The starting design is a 93-residue helical minibinder modelled against a DUF86 domain-containing protein from the Rhizobium/Agrobacterium group.

Target sequence: MSFDRGRLLDHIEQMEEAAENAIAFVSNSEKIDVIRDIKTQMAVSMALVILGESVAKVLRLNPHIGDDHPEIPWMKIKAMRNLVAHDYFELEFEVVWKTVREDLPQLLAQLRALRHIHAQGE

Starting binder: DLLDRIRELLERMKELARRGENEEEFVRTYYEAIRVIEEAIKNPEYADAIASILKGFVAELKNSPELNEFLAKVVEDPSAQAVFEAERERRRQ

This is the structural model for those sequences.
């Protein structure tokens, strides 16, 4: 029942932190500066890999979490690690910018709610 | 193993930043780390380790004055920019 709950909470917290970091790295920058700035691209790329790997682990630890929390786009988030490993990041800097600025704040709120539920022993 | 290689490459990047030299090598090392990460993420058993390793480096990017000061040099260095542009073009393939 509570098997792996501590590990699940750790991974949810890691997802939150990765989303927070990605948002922070782009929040004080203009879009064009982010697209051309290797520091911001490194930081965002690594945060997206962390986010995707954490989702992969959460899905393994709780196979039903996708059905229980369909508002969270688990498979899309998992695929974000491919932005680093695949073609999208090099060809789609504007998509990455939009994702981080427009989509991640809502995801962060959803993850915080999820962590709260599981911290209460749900 | 791939996890040890990722650790080695990220540590090398931090060492280059501490020395404040070799901006071009820094960019090459970053893209080599990316290539090793690309291979490592294919193995789901590595997920926890990859996330842990990268979390440490992201904390450096967020908080380390030395790393951030060096990255400002990397952004302005023509040789490092040439490597960055060449790697972007190669990855479009």
């Amino acid at each position: 029942m509570s098997f792996d709950r501590g590990r699940l909470l750790d991974h949810i917290e890691q997802m939150e932190e990765a989303a927070e970091n990605a948002i922070a790295f782009v929040s004080n920058s203009e879009k064009i500066d982010v697209i051309r700035d290797i520091k911001t691209q490194m930081a965002v790329s690594m945060a997206l890999v962390i986010l995707g790997e954490s989702v992969a682990k959460v899905l393994r630890l709780n196979p039903h979490i996708g059905d229980d929390h369909p508002e969270i786009p688990w498979m899309k988030i998992k695929a974000m690690r491919n932005l680093v490993a695949h073609d999208y990041f090099e060809l789609e800097f504007e998509v990455v910018w939009k994702t981080v600025r427009e989509d991640l704040p809502q995801l962060l709120a959803q993850l915080r709610a999820l962590r709260h539920i599981h911290a209460q022993g749900e | 193993d791939l996890l040890d290689r990722i650790r080695e490459l990220l540590e090398r990047m931090k060492e280059l930043a501490r020395r404040g030299e070799n901006e071009e090598e820094f960019v090459r090392t970053y893209y080599e780390a990316i290539r090793v990460i690309e291979e490592a993420i294919k193995n789901p058993e590595y997920a926890d380790a990859i996330a842990s390793i990268l979390k440490g480096f992201v904390a450096e990017l967020k908080n380390s004055p030395e790393l951030n000061e060096f990255l400002a040099k990397v952004v302005e260095d023509p040789s490092a920019q040439a490597v960055f542009e060449a790697e972007r073009e190669r990855r479009r393939q």

Binder helix 3 lies along the target's helices, setting Leu54, Phe57, Val58 and Leu61 against a hydrophobic patch that includes target Phe25, Met42, Met46 and Ile50. Helix 2 reaches from target Met42 to Ala85, while helices 4 and 5 meet target Lys39 and Ile38, respectively. All structures here are modelled, so every effect on binding is a prediction. Each mutant is made from the best binder so far, the incumbent.

What happens with I41T and A47V together? Binder Ile41 rests against target Glu53 and Arg81, and binder Ala47 also meets that glutamate. The result is a predicted loss, so the start remains the incumbent. No reliable pose emerges to show which change is responsible.

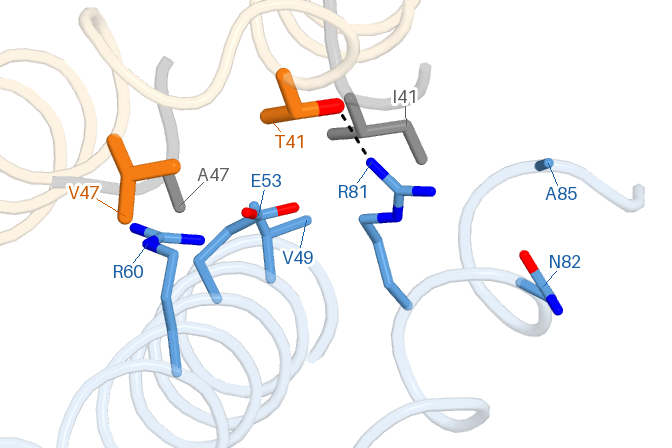
I41T and A47V near target Glu53 and Arg81, with old side chains gray, new ones orange and target residues blue. Here and below, any dashes link polar atoms that lie close in one sampled model; the description keeps to bonds found in a majority of the models.

How do L54Y and V74Y fare? Binder Leu54 nestles among target Met46, Val49 and Ile50, while Val74 on helix 4 grazes target Ile38. The pair is predicted to diminish binding and is dropped. The mutant's placement is uncertain, though either tyrosine might crowd the interface.

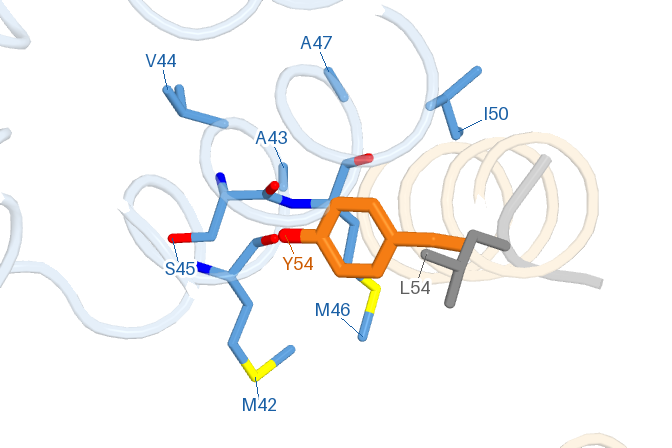
L54Y laid onto the incumbent's pose, near target Met46 and Ile50.

What about Y30I with R91I? Tyr30 on binder helix 2 lies against target Met42, and Arg91 on helix 5 touches target Glu90 and hydrogen-bonds to the backbone of target Val84. A predicted loss leaves the incumbent in place. Removing either the ring or the hydrogen-bond donor could matter, but there is no dependable pose to consult.

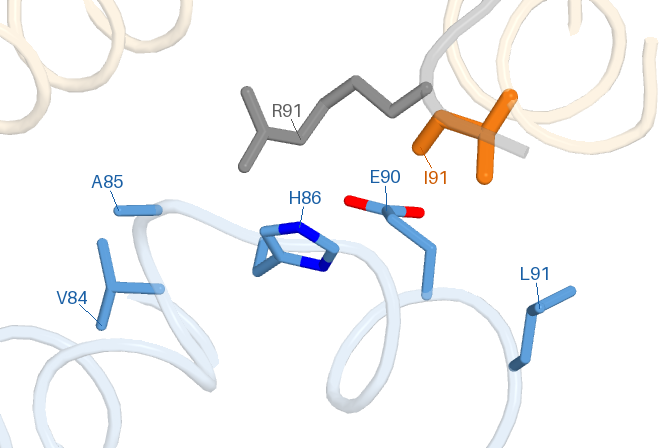
R91I laid onto the incumbent's pose, near target Val84 and Glu90.

And Y30F alone? This removes only the hydroxyl from the ring beside target Met42. Predicted binding is about level, so Tyr30 stays. The phenylalanine meets target Ile38, Met42 and Met46, while binder Asp48 and Leu71 lose some packing. The hydroxyl appears dispensable.

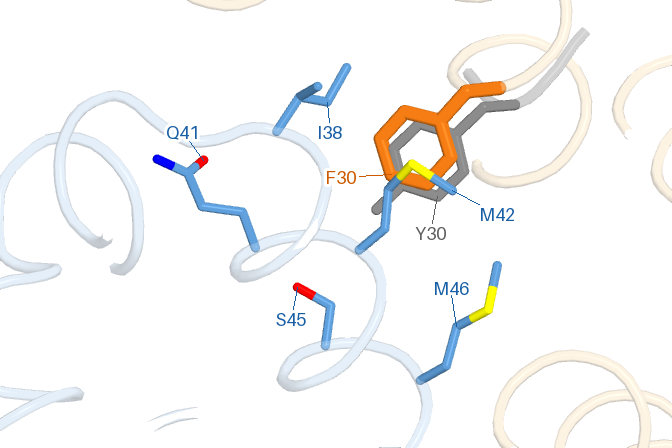
Y30F beside target Ile38, Met42 and Met46.

What do K62S and F84M do? Binder Lys62, on helix 3, hydrogen-bonds to target Asn21, and Phe84, on helix 5, covers target Ile38 and Gln41. The mutant is predicted to diminish binding and is set aside. Its position is unresolved, leaving serine's short reach and the missing ring as possible causes.

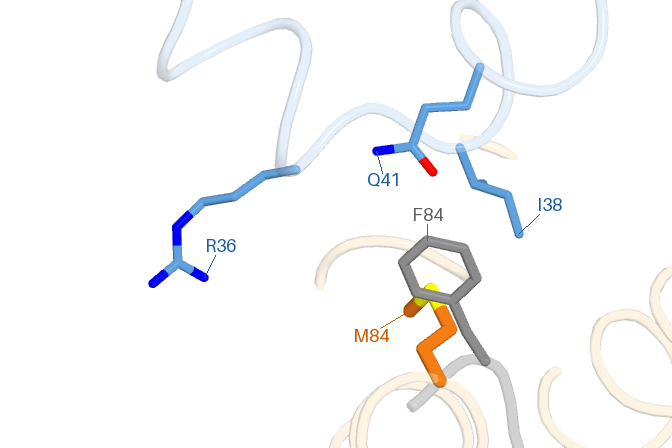
F84M near target Arg36, Ile38 and Gln41.

How does E38L combine with N68H? Glu38 on binder helix 2 touches target Ala85, and Asn68 on helix 4 hydrogen-bonds to target Lys39. Together they give a predicted loss, and neither is kept. Without a trustworthy pose, contacts cannot explain it.

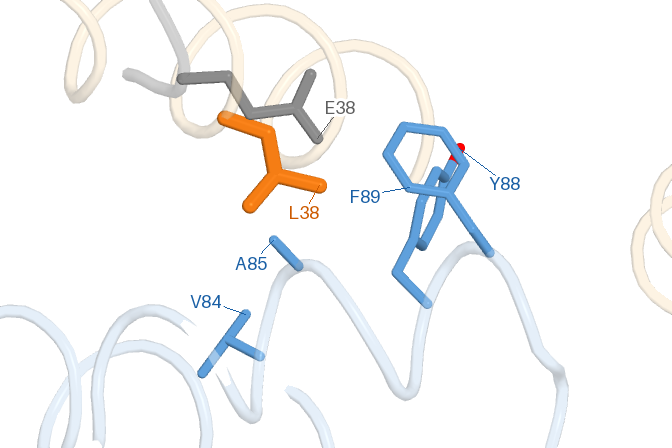
E38L near target Val84, Ala85 and Tyr88.

What does L54V do by itself? The leucine contacts target Met46, Val49 and Ile50. Shortening it is predicted to diminish binding, so it stays. The mutant has no clear placement, but valine, though hydrophobic, probably lacks the reach to fill this patch.

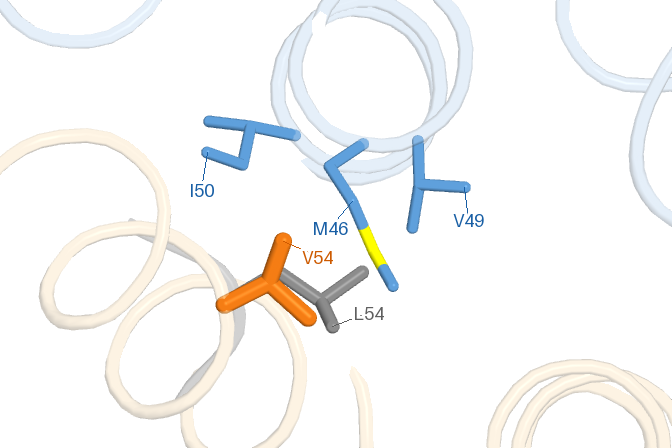
L54V facing target Met46, Val49 and Ile50.

What follows from I41H with R92M? Binder Ile41 leans on target Glu53 and Arg81, while Arg92 on helix 5 only brushes target Leu91. The pair brings a predicted loss and is discarded, with no reliable pose. Both mutants that replace Ile41 lose, hinting that its shape matters, although neither isolates it.

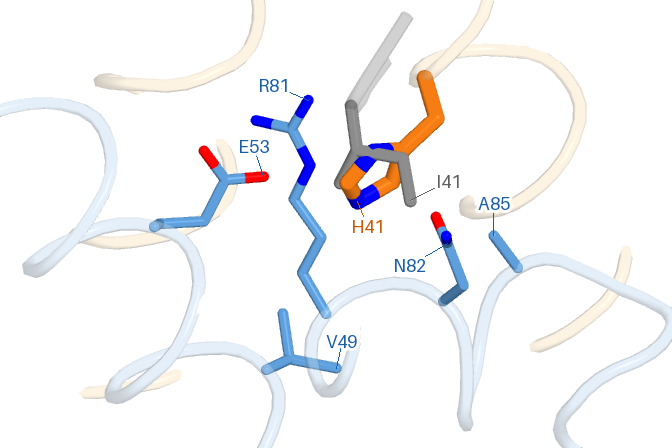
I41H near target Glu53, Arg81 and Asn82.

How does the interface respond to L61W? Binder Leu61 sits among target Phe25, Met42 and Ala43. Tryptophan is predicted to diminish binding and is not kept. The bound arrangement is uncertain, but the double ring may be too bulky for this space.

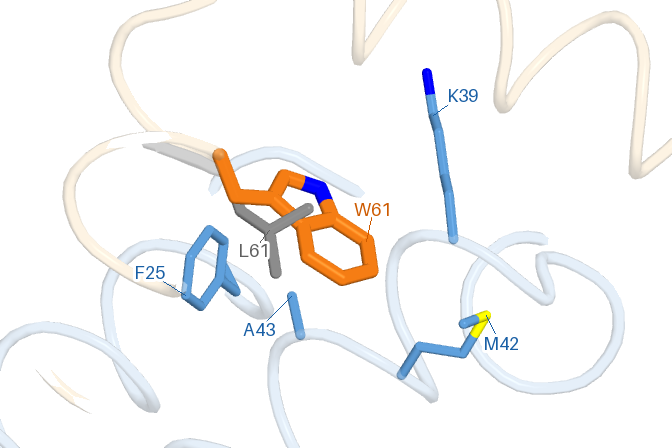
L61W among target Phe25, Met42 and Ala43.

What of K55R with N68I? Lys55 on binder helix 3 forms a salt bridge with target Glu17, and binder Asn68 hydrogen-bonds to target Lys39. The outcome is a predicted loss, and the start remains the incumbent. No convincing pose is available, but arginine preserves the charge whereas isoleucine's side chain cannot hydrogen-bond, making N68I the likelier cause.

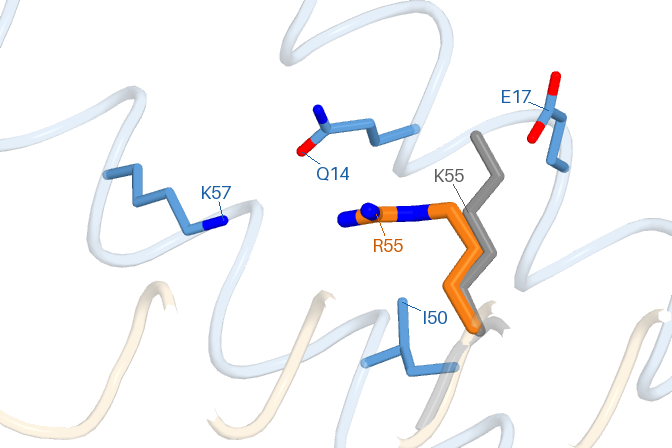
K55R near target Gln14, Glu17 and Ile50.

What does I34M do? Ile34 on binder helix 2 rests on target Val84. The change gives a large predicted gain, and this mutant becomes the incumbent. Met34 lies against target Ala85 instead, and binder Lys62 adds packing with target Asn21. A flexible, unbranched side chain may fit this surface better and let the binder settle.

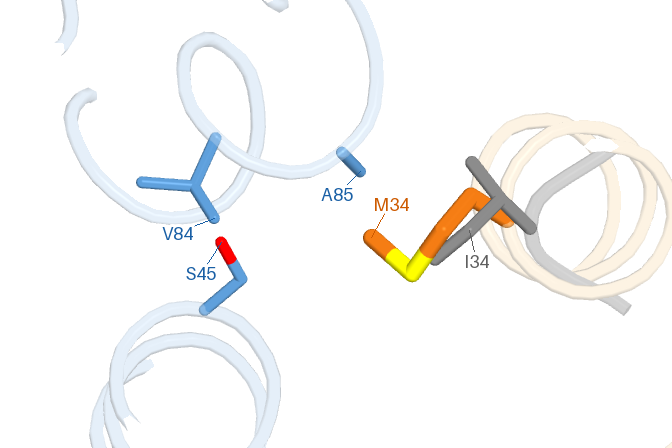
I34M beside target Ser45, Val84 and Ala85.

How does A51K fare? Ala51 on binder helix 3 makes only glancing contact with target Gln14, Ile50 and Glu53. A large predicted loss rules the change out. Lys51 hydrogen-bonds to target His11 and Gln14 and presses against target Ile50, Glu53 and Ser54, and binder Lys55 gains contact with target Ile50. However, binder Glu38 loses its hydrogen bond and packing with target His86, and binder Ala47 parts from target Glu53. The long side chain may make its contacts at the expense of the wider fit.

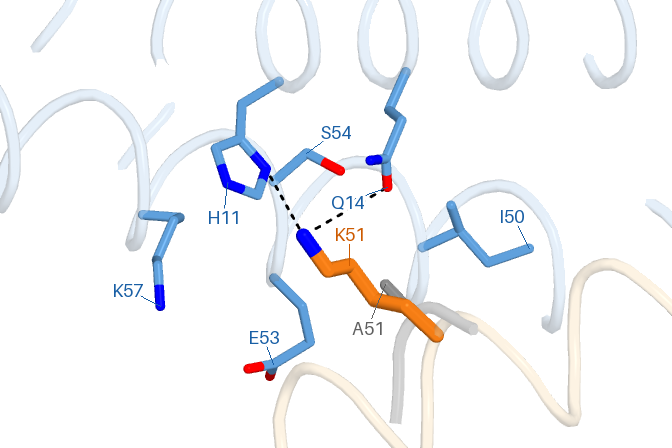
A51K among target His11, Gln14, Ile50 and Glu53.

What happens with R88M? Arg88 on binder helix 5 lies against target Glu90 in a salt bridge. Predicted binding is essentially unchanged, and the incumbent stands. Met88 finds no lasting target contact, suggesting that the bridge contributes little, as is common for charge pairs exposed to water.

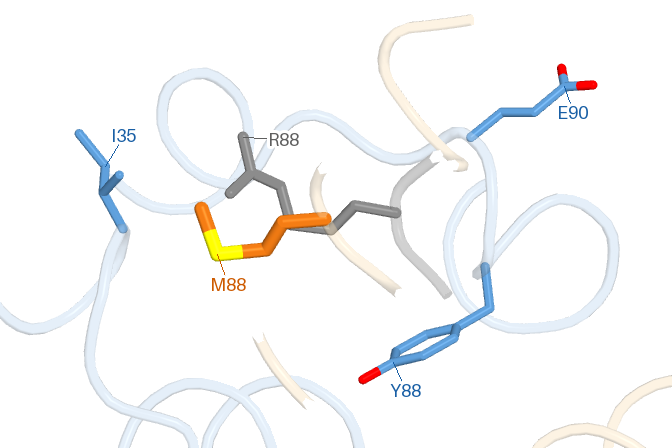
R88M near target Ile35, Tyr88 and Glu90.

And R92Y? In the incumbent, Arg92, near the binder's end, has no consistent partner on the target. There is no clear predicted gain or loss, so arginine remains. The tyrosine merely skims target Phe89, probably burying too little surface to matter.

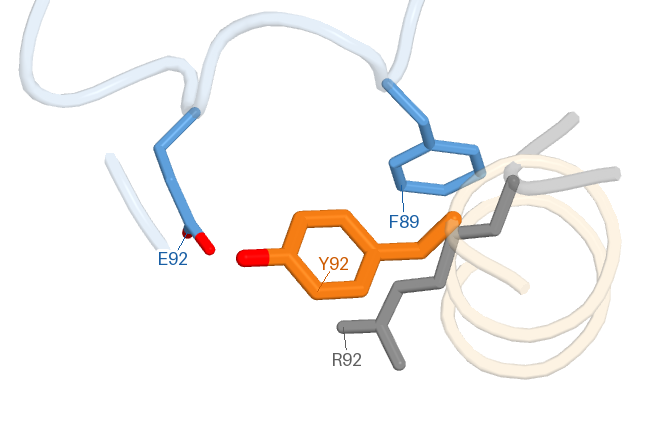
R92Y near target Phe89 and Glu92.

What do E38G and V75N do together? Binder Glu38 touches target Ala85 and His86, hydrogen-bonding to the latter, while Val75 on helix 4 is only just within reach of target Asp37, Ile38 and Lys39. The pair is predicted to boost binding, and both changes join the incumbent. Gly38 keeps little contact, but Asn75 hydrogen-bonds to target Asp37 and the backbone of target Ile38 and Lys39. On binder helix 5, Gln81 gains a hydrogen bond to the backbone of target Arg36, Phe84 and Arg88 meet target Ile35, and Arg88 gives up its salt bridge. An amide plausibly suits this polar spot better than valine, though neither change is tested alone.

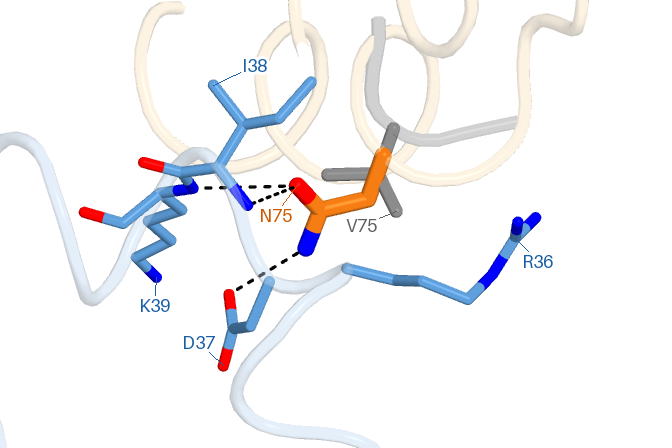
V75N beside target Asp37, Ile38 and Lys39.

How does K55R behave on its own? In this incumbent, Lys55 lightly brushes target Gln14, Glu17 and Ile50. Predicted binding holds about steady, and lysine stays. Arg55 forms a salt bridge with target Glu17 and contacts the other two, but binder Phe84 and Arg88 lose target Ile35, perhaps offsetting this. That supports suspecting N68I in the earlier pair, although the background differs.

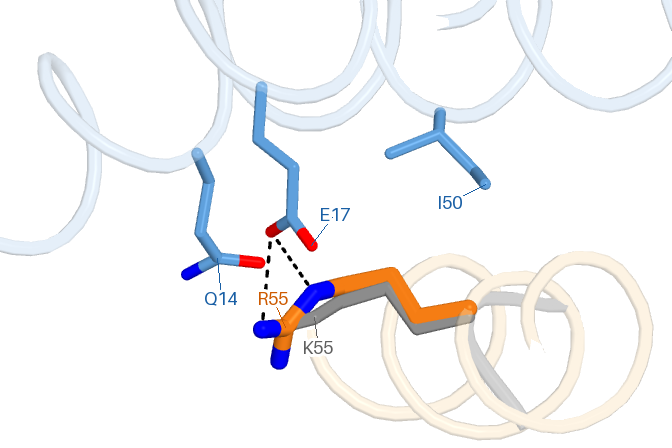
K55R beside target Gln14, Glu17 and Ile50.

What about F26Y? Phe26 on binder helix 2 lies against target Met42. The prediction is roughly neutral, and the change is not carried forward. Tyr26 keeps that contact, suggesting that either ring serves. Elsewhere, binder Tyr31 and Met34 gain contacts around target Tyr88, while binder Phe84 loses target Ile35.

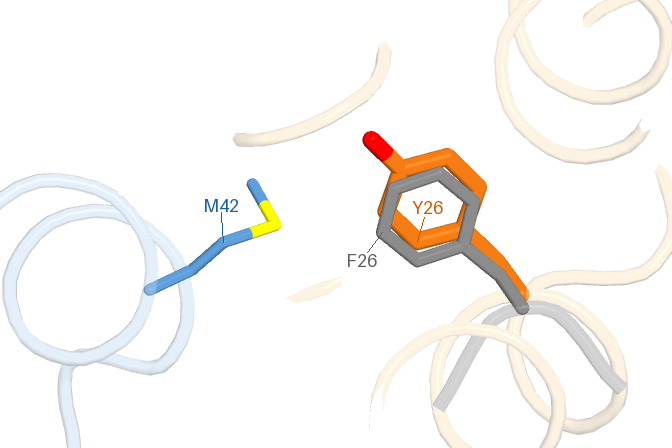
F26Y against target Met42.

The best design of the series carries I34M, E38G and V75N, with a confidently modelled interface and a large predicted gain over the start.

Final binder: DLLDRIRELLERMKELARRGENEEEFVRTYYEAMRVIGEAIKNPEYADAIASILKGFVAELKNSPELNEFLAKVNEDPSAQAVFEAERERRRQ

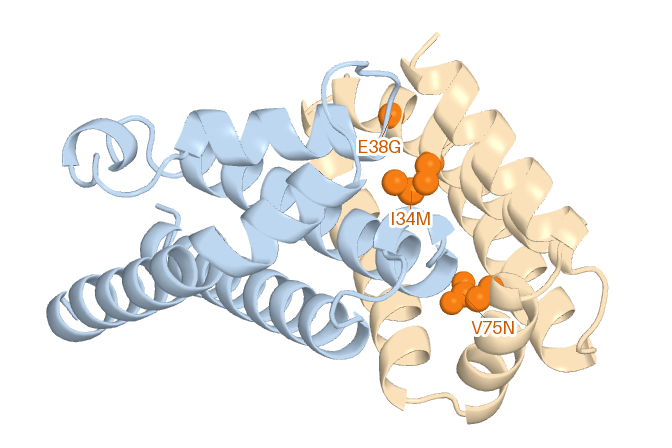
The final complex, with the target pale blue, the binder pale orange and side chains that differ from the start as orange spheres.

The predictions favor a binder that covers the target's hydrophobic patch, around Met42 and Met46, with well-sized side chains. On the binder, that means leucine at 54 and 61, alongside Phe57 and Val58, and either phenylalanine or tyrosine at 26 and 30. They favor methionine at 34, facing target Ala85, and asparagine at 75, bonding to the target backbone, tested only with glycine at 38. Keeping binder Ile41, Lys62, Asn68 and Phe84 looks prudent, though that evidence comes from paired changes.

The predictions argue against shrinking binder position 54 to valine, enlarging 61 to tryptophan or replacing the small Ala51 with lysine. Salt bridges from binder positions 55 and 88 show little predicted benefit, so a close fit across the whole surface seems to matter more than an added charge pair.